# A nanobody against a UspA domain, change by change

The starting design was a 120-residue nanobody that laid its CDR3 loop along an exposed strand of its target, a UspA domain-containing protein from a Chloroflexota bacterium. All structures and binding outcomes described here were computed, and none was measured.

Target sequence: MWVALVDGTINDSLIIKTAQGFIKNKEPLRLLYVIEVSRKFPVDKEIPELTQIAEKYLDRLEEDGKFHVNADIVQSRSVKSALIALSKEDDVEGIILGENALSDAYPQEFSQIIKNVQCNIIFCNTYANNQKENK

Starting nanobody, numbered sequentially rather than by an antibody scheme: QVQLQESGGGLVQPGGSLRLSCAASGSLSSNNVMGWYRQTPGNQRELVATIKSDGSTKYADSLKGRFTISRENAENTVYLQMNSLKPEDTAIYYCKYDQRRGPTYLRRYWGQGTQVTVSS

In silico complex, binder last:
Amino acid sequence: MWVALVDGTINDSLIIKTAQGFIKNKEPLRLLYVIEVSRKFPVDKEIPELTQIAEKYLDRLEEDGKFHVNADIVQSRSVKSALIALSKEDDVEGIILGENALSDAYPQEFSQIIKNVQCNIIFCNTYANNQKENK
Amino acid sequence: QVQLQESGGGLVQPGGSLRLSCAASGSLSSNNVMGWYRQTPGNQRELVATIKSDGSTKYADSLKGRFTISRENAENTVYLQMNSLKPEDTAIYYCKYDQRRGPTYLRRYWGQGTQVTVSS
């Protein structure tokens, strides 16, 4: 099974389109939505306003696309940690994400994702897609 | 991962009854909410009923009294008993699995749906 990493931004459209190429028939799309929690707070701090934003985004995605999504909404210190944990699930064949999921200030996160994930990874080039749309 | 298998849909006459089943498998939480939603073409899904692991239930106000949700936790299966069916109950009925245990983790999964058609 393939999982798309989304964050509710416009870059998600390319990621979801790519993931739909891997789903069979009319099966539900599987998403991961990560809520990053500042180290100033416990990682298990209840943040209902952010959870509601994620749930509303997922509801709108289903309504607009006329398909069902299966989703995990997780709180984590980082996207990297959530990706590594997801990659260890037995039925996860691969994860699809945009380069926007990684900070430009942290290029070593890319290397650590490759070293530590236990499934296939597809990076969508959201920069190139945005350049095509702008021109 | 969680997998949901619905069954029990079909064609029935007005006033008839059907019992839907949804069997959950995979990496399940002992503390979850399962339920039934229904959808007609061109409309949003609407809640039918939910049931928590502890047996507490919720129903859509318009369906209370005609539909009964129940579950067997040992089999991870929920049932929807639908009585006094009306043509407006015609829809695809979807099973949903929700795990909302802990603030770090929310999981929502859908079945593929089963058709219920109420027609004379």

In CDR3, Thr104, Leu106 and Arg108 paired backbone to backbone with the target's Gln75, Ile73 and Ala71, respectively. Arginines reached the acidic face of a neighbouring target helix, at Glu55, Asp59 and Glu62. The framework also took part, with Arg45, Tyr94 and Trp110 gathered around the target's His68.

## Round 1: Arg100→Lys

Arg100, in CDR3, formed a salt bridge with the target's Glu55. With lysine there, predicted binding was about the same, and arginine stayed. Lysine held no steady contact, which suggests that this bridge contributed little.

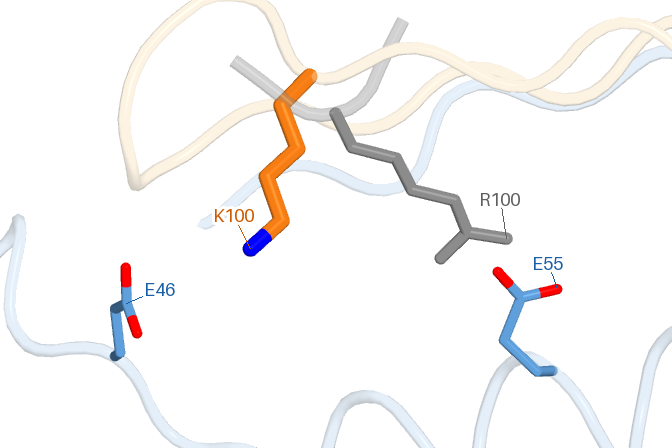
Arg100→Lys near target Glu46 and Glu55, with the old side chain gray, the new one orange and target residues blue. Only one of the repeated predictions is pictured each time, with dashes for its possible hydrogen bonds; only those that persist from model to model count as bonds in the text.

## Round 2: Pro103→Ser

Pro103 rested against Asp44 and Glu46 in a target loop. The computed outcome of serine was a large loss, and the change was dropped. The variant could not be placed reliably on the target, so no contacts were available to explain why.

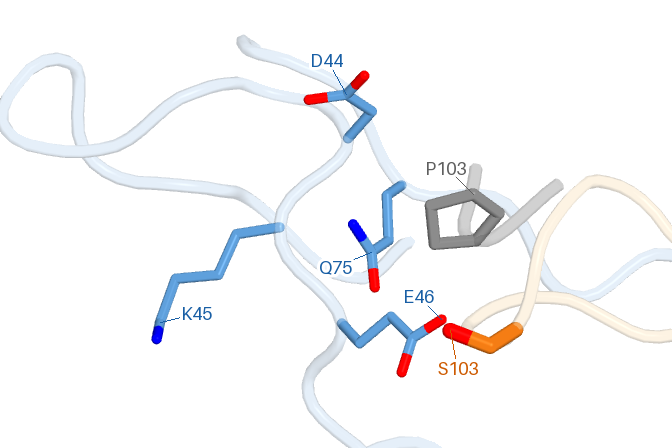
Pro103→Ser overlaid on the earlier pose, near target Asp44, Glu46 and Gln75.

## Round 3: Arg107→Trp

Arg107 bridged to the target's Asp72 and Glu89, while lying close to the like charge of its Arg30. The tryptophan variant was expected to bind far more weakly than the best design so far, and had no dependable pose. A bulky ring may have fitted poorly among these charged side chains.

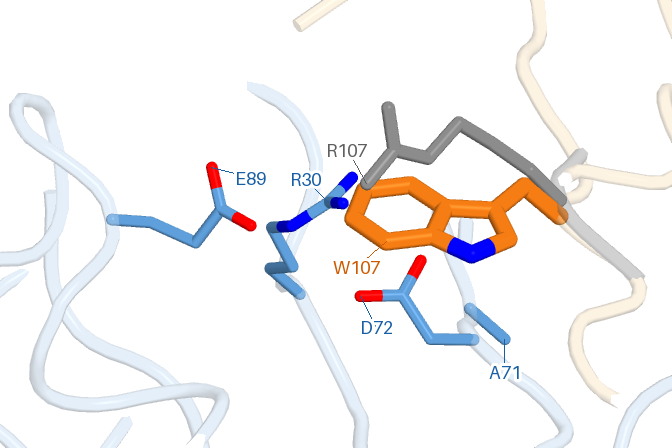
Arg107→Trp beside target Arg30, Asp72 and Glu89.

## Round 4: Arg108→Gln and Tyr109→Lys

Arg108 lay against the target's Leu58 and formed salt bridges with Asp59 and Glu62. Tyr109 hydrogen-bonded to the target's Arg30 and leaned on Asn70. This variant was predicted to bind much worse, and its placement was uncertain. Losing the bridges to the helix was a plausible cause, but the lysine could also have been responsible.

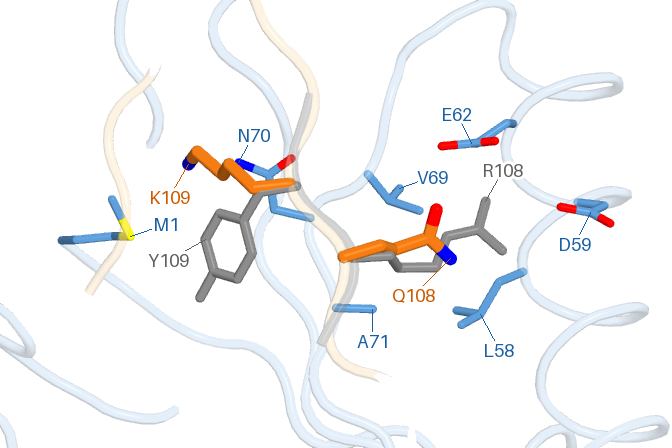
Arg108→Gln and Tyr109→Lys overlaid on the earlier pose, near target Asp59, Glu62 and Asn70.

## Round 5: Thr104→Phe

Thr104 touched the target's Asp44 and Gln75, pairing with the backbone of the latter. Phenylalanine made essentially no difference to modelled binding and was not kept. The ring settled against the target's Val43 and Asp44 and the pairing survived, so the main chain probably mattered more here than the side chain.

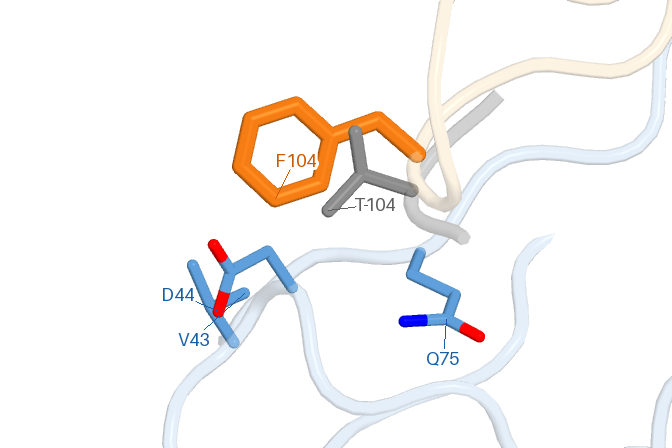
Thr104→Phe beside target Val43, Asp44 and Gln75.

## Round 6: Tyr109→Phe

This change removed the hydroxyl from Tyr109, the residue that hydrogen-bonded to the target's Arg30. Predicted binding was on par with the best design so far, which stayed as it was. Phenylalanine only grazed the target's Asn70, while the nanobody's Lys96 gained a salt bridge to Asp59. The hydroxyl appeared dispensable.

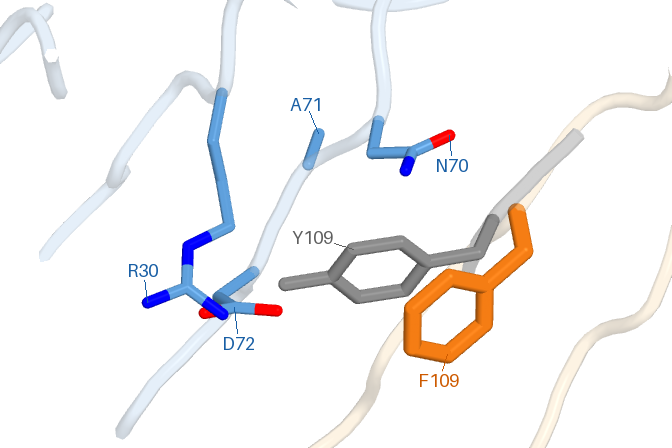
Tyr109→Phe beside target Arg30, Asn70 and Asp72.

## Round 7: Leu106→Pro

Leu106 lay against the target's Glu55 and Ile73, in the middle of the backbone pairing. The proline variant was predicted to bind far worse, with no trustworthy pose. Proline has no amide hydrogen to donate and restricts the main chain, so it probably disrupted the pairing with the target's Ile73.

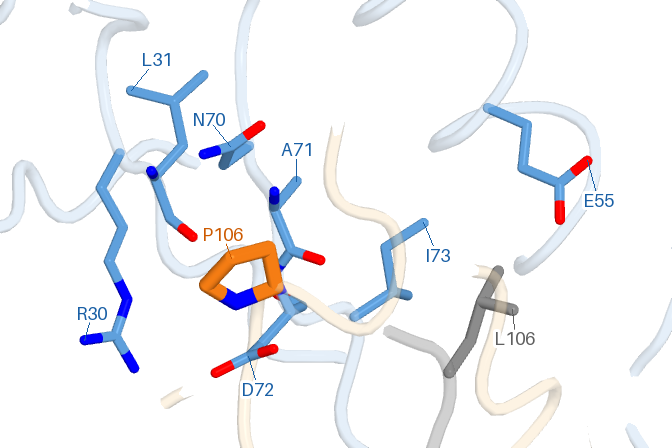
Leu106→Pro overlaid on the earlier pose, near target Glu55 and Ile73.

## Round 8: Arg107→Lys

Lysine preserved the charge with which Arg107 bridged to the target's Asp72 and Glu89. The computed outcome was no real change, and the starting design still stood. Lysine merely brushed the target's Ala71 and Asp72, implying that those bridges were worth little overall, perhaps because repulsion from the target's Arg30 had offset them.

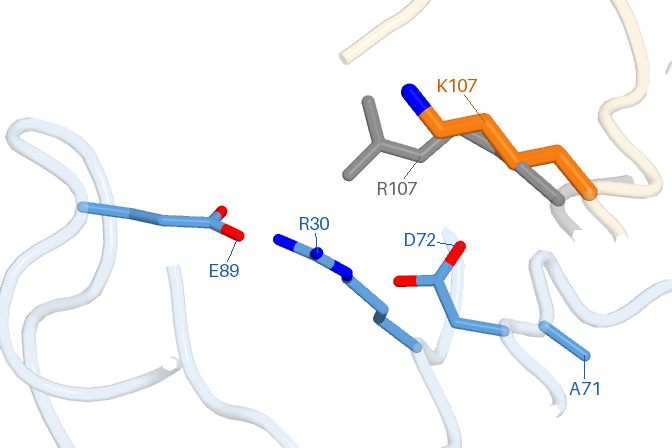
Arg107→Lys beside target Arg30, Asp72 and Glu89.

## Round 9: Arg108→Asn and Tyr109→Lys

These changes replaced the arginine that reached the target's Asp59 and Glu62 and the tyrosine that reached its Arg30. Binding was expected to be much weaker, and no convincing pose emerged. Like glutamine, asparagine could not form salt bridges, but the accompanying lysine again prevented assigning the loss to either position.

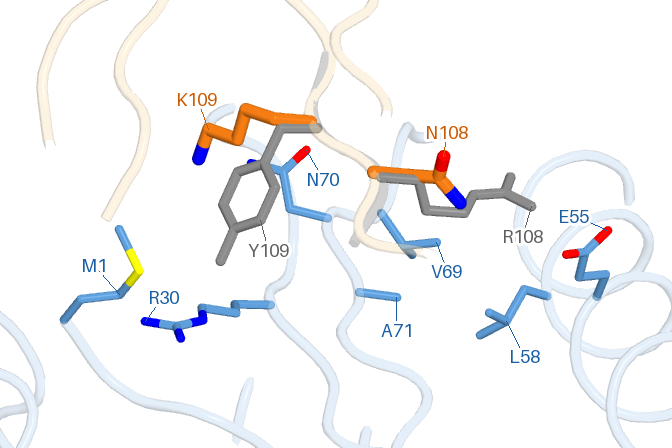
Arg108→Asn and Tyr109→Lys overlaid on the earlier pose, near target Arg30, Leu58 and Asn70.

## Round 10: Pro103→Asn and Tyr105→Lys

Pro103 sat against the target's Asp44 and Glu46, and Tyr105 against its Val74. This variant was predicted to bind better and became the best design so far.

Asn103 retained proline's contacts, hydrogen-bonded to the backbone of the target's Asp44 and used its own backbone to bond to Gln75. Lys105 still lay on the target's Val74, touched Asp72 and formed a salt bridge with Glu89. Both looked well suited to this acidic surface, although their contributions could not be separated.

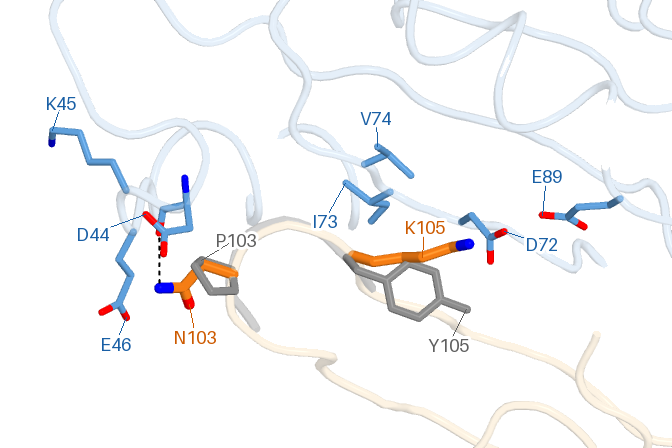
Pro103→Asn and Tyr105→Lys beside target Asp44, Glu46, Val74 and Glu89.

## Round 11: Asn103→Asp

Asn103 touched the target's Asp44 and Glu46 and hydrogen-bonded to that loop. The computed outcome of aspartate was a loss, so asparagine stayed. Aspartate made no lasting contact. Despite its similar shape, it lacked a side-chain hydrogen-bond donor and was probably repelled by the target's carboxylates.

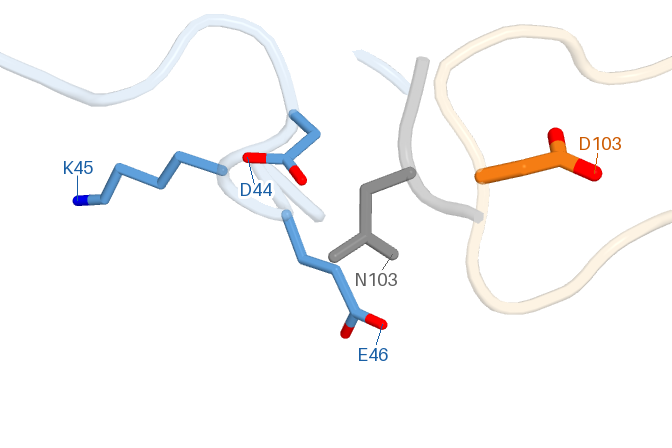
Asn103→Asp beside target Asp44, Lys45 and Glu46.

## Round 12: Arg107→Gln

By now Arg107 lay against the target's Asp72 and formed a salt bridge with it. The glutamine variant was expected to bind more strongly than the best design so far, and replaced it. Glutamine only skimmed the target's Ala71 and Asp72, while the nanobody's Arg45 and Leu106 gained contact with Glu62 and Glu55, respectively. Other contacts were lost, so the interface did not clearly explain the gain. Possibly Lys105 had made a second positive charge here redundant.

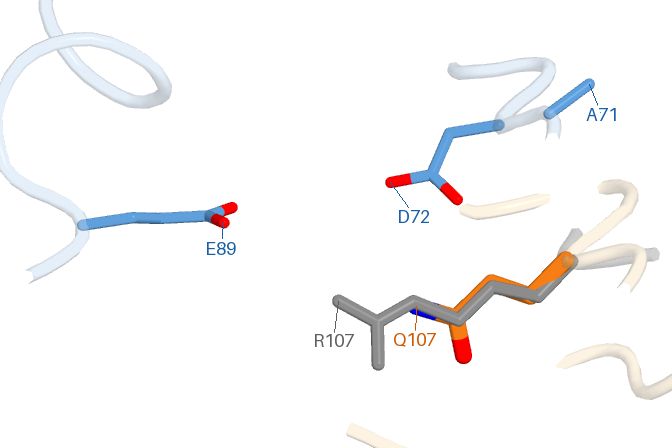
Arg107→Gln beside target Ala71, Asp72 and Glu89.

## Round 13: Gly102→Gln

Gly102, in CDR3, had only a glancing contact with the target's Asp44. With glutamine, predicted binding was worse, and glycine was retained. The new side chain found no stable partner, and Leu106 lost its contact with the target's Glu55. The loop may have needed glycine's conformational freedom.

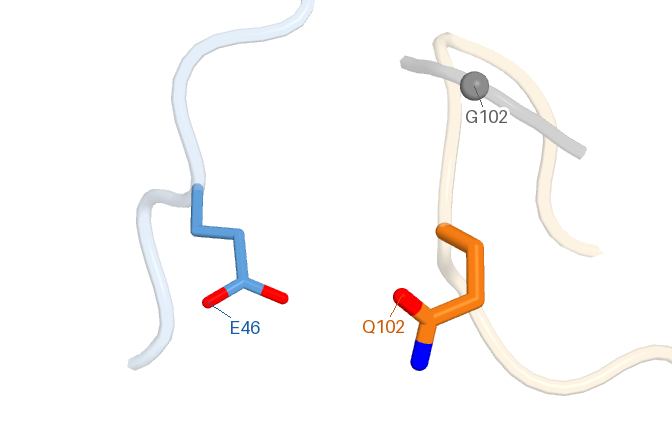
Gly102→Gln near target Glu46, with the previous nanobody overlaid on the new pose.

## Round 14: Leu106→Phe

Leu106 again lay between the target's Glu55 and Ile73. Phenylalanine improved modelled binding and was carried forward. It kept the backbone pairing with Ile73 and reached Thr51 on the target helix. The nanobody's Arg100 gained a salt bridge to Glu46, and Asn103 recovered a backbone hydrogen bond to Gln75. The larger ring probably filled the space between strand and helix better.

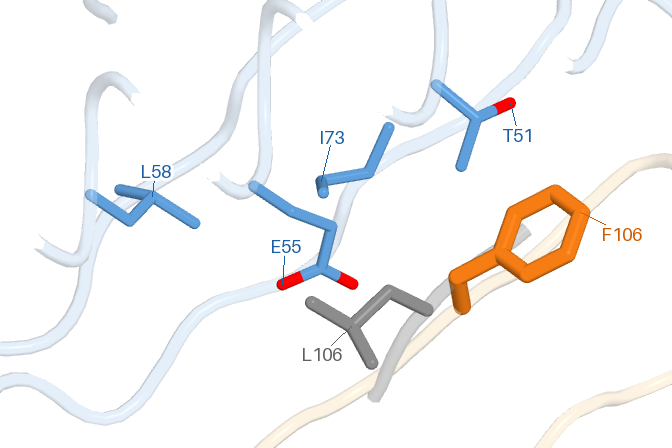
Leu106→Phe beside target Thr51, Glu55, Leu58 and Ile73.

## Round 15: Phe106→Val

Phe106 touched the target's Thr51 and paired with Ile73. The valine variant was expected to bind more weakly, so phenylalanine stayed. The pairing survived, but the Thr51 contact disappeared, as did the bridges from Arg100 to the target's Glu46 and from Arg108 to its Glu55. Valine was presumably too short to brace the loop against the helix.

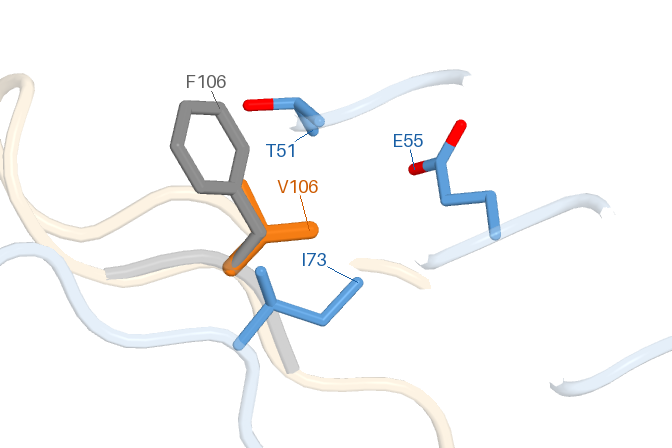
Phe106→Val beside target Thr51, Glu55 and Ile73.

## Round 16: Phe106→Trp and Arg108→Gln

Phe106 rested on the target's Thr51, while Arg108 now bridged to its Glu55, Asp59 and Glu62. This variant was predicted to bind far worse, could not be positioned with confidence and was dropped. Tryptophan may have been too large, but loss of Arg108 was the feature shared with the steep predicted falls of rounds 4 and 9.

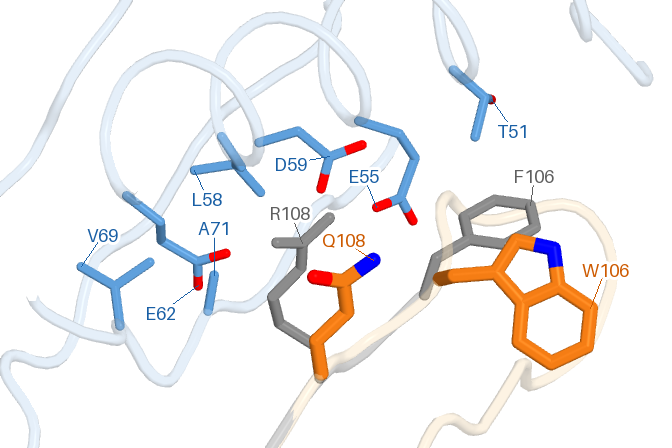
Phe106→Trp and Arg108→Gln overlaid on the earlier pose, near target Thr51, Glu55, Asp59 and Glu62.

## Round 17: Asn103→His

Asn103 was hydrogen-bonded to the target's Asp44 and Gln75 and touched Glu46. Histidine left computed binding about the same, and asparagine remained. The ring lay against the target's Asp44 and Glu46 and hydrogen-bonded to Glu46, apparently a fair exchange.

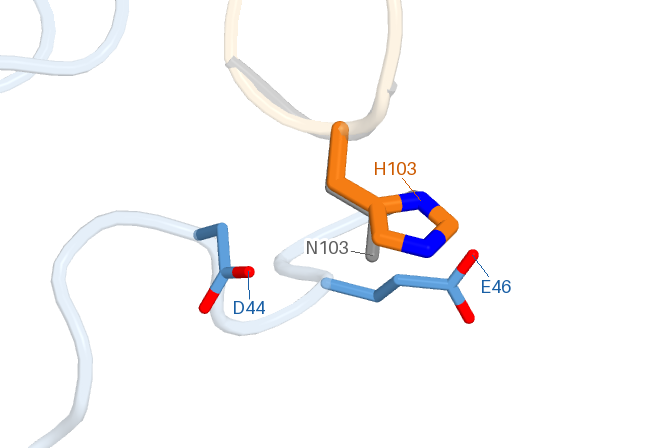
Asn103→His beside target Asp44 and Glu46.

## The final design

The best design overall came from round 14 and carried Pro103→Asn, Tyr105→Lys, Leu106→Phe and Arg107→Gln. It was predicted to bind far better than the start, with a confidently modelled interface in which Gln107 now hydrogen-bonded to the target's Asp72.

Final sequence: QVQLQESGGGLVQPGGSLRLSCAASGSLSSNNVMGWYRQTPGNQRELVATIKSDGSTKYADSLKGRFTISRENAENTVYLQMNSLKPEDTAIYYCKYDQRRGNTKFQRYWGQGTQVTVSS

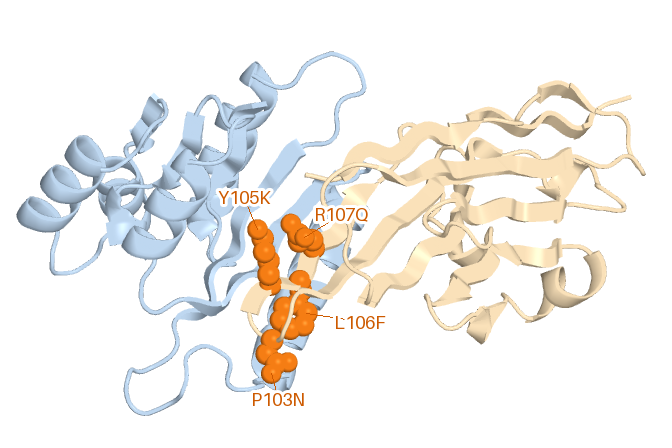
The whole final complex, with the target pale blue, the nanobody pale orange and the changed side chains as orange spheres.

## What this target wants

The predictions favored a CDR3 that paired through positions 104, 106 and 108 with the target's Gln75, Ile73 and Ala71, supported by framework Arg45, Tyr94 and Trp110 around the target's Glu62 and His68. At 106 they preferred phenylalanine, which reached the target's Thr51, and disfavored valine and proline. Arg108, facing the acidic helix, looked worth keeping, although it was never changed alone.

Position 103 did well with asparagine or histidine against the target's acidic loop, in designs that also had Lys105 reaching the target's Glu89. Position 107 did best with neutral, polar glutamine. Lys100, Phe104 and Phe109 were each tolerated without predicted gain. The models argued against aspartate at 103, serine there in the starting design, tryptophan at 107 and glutamine in place of Gly102.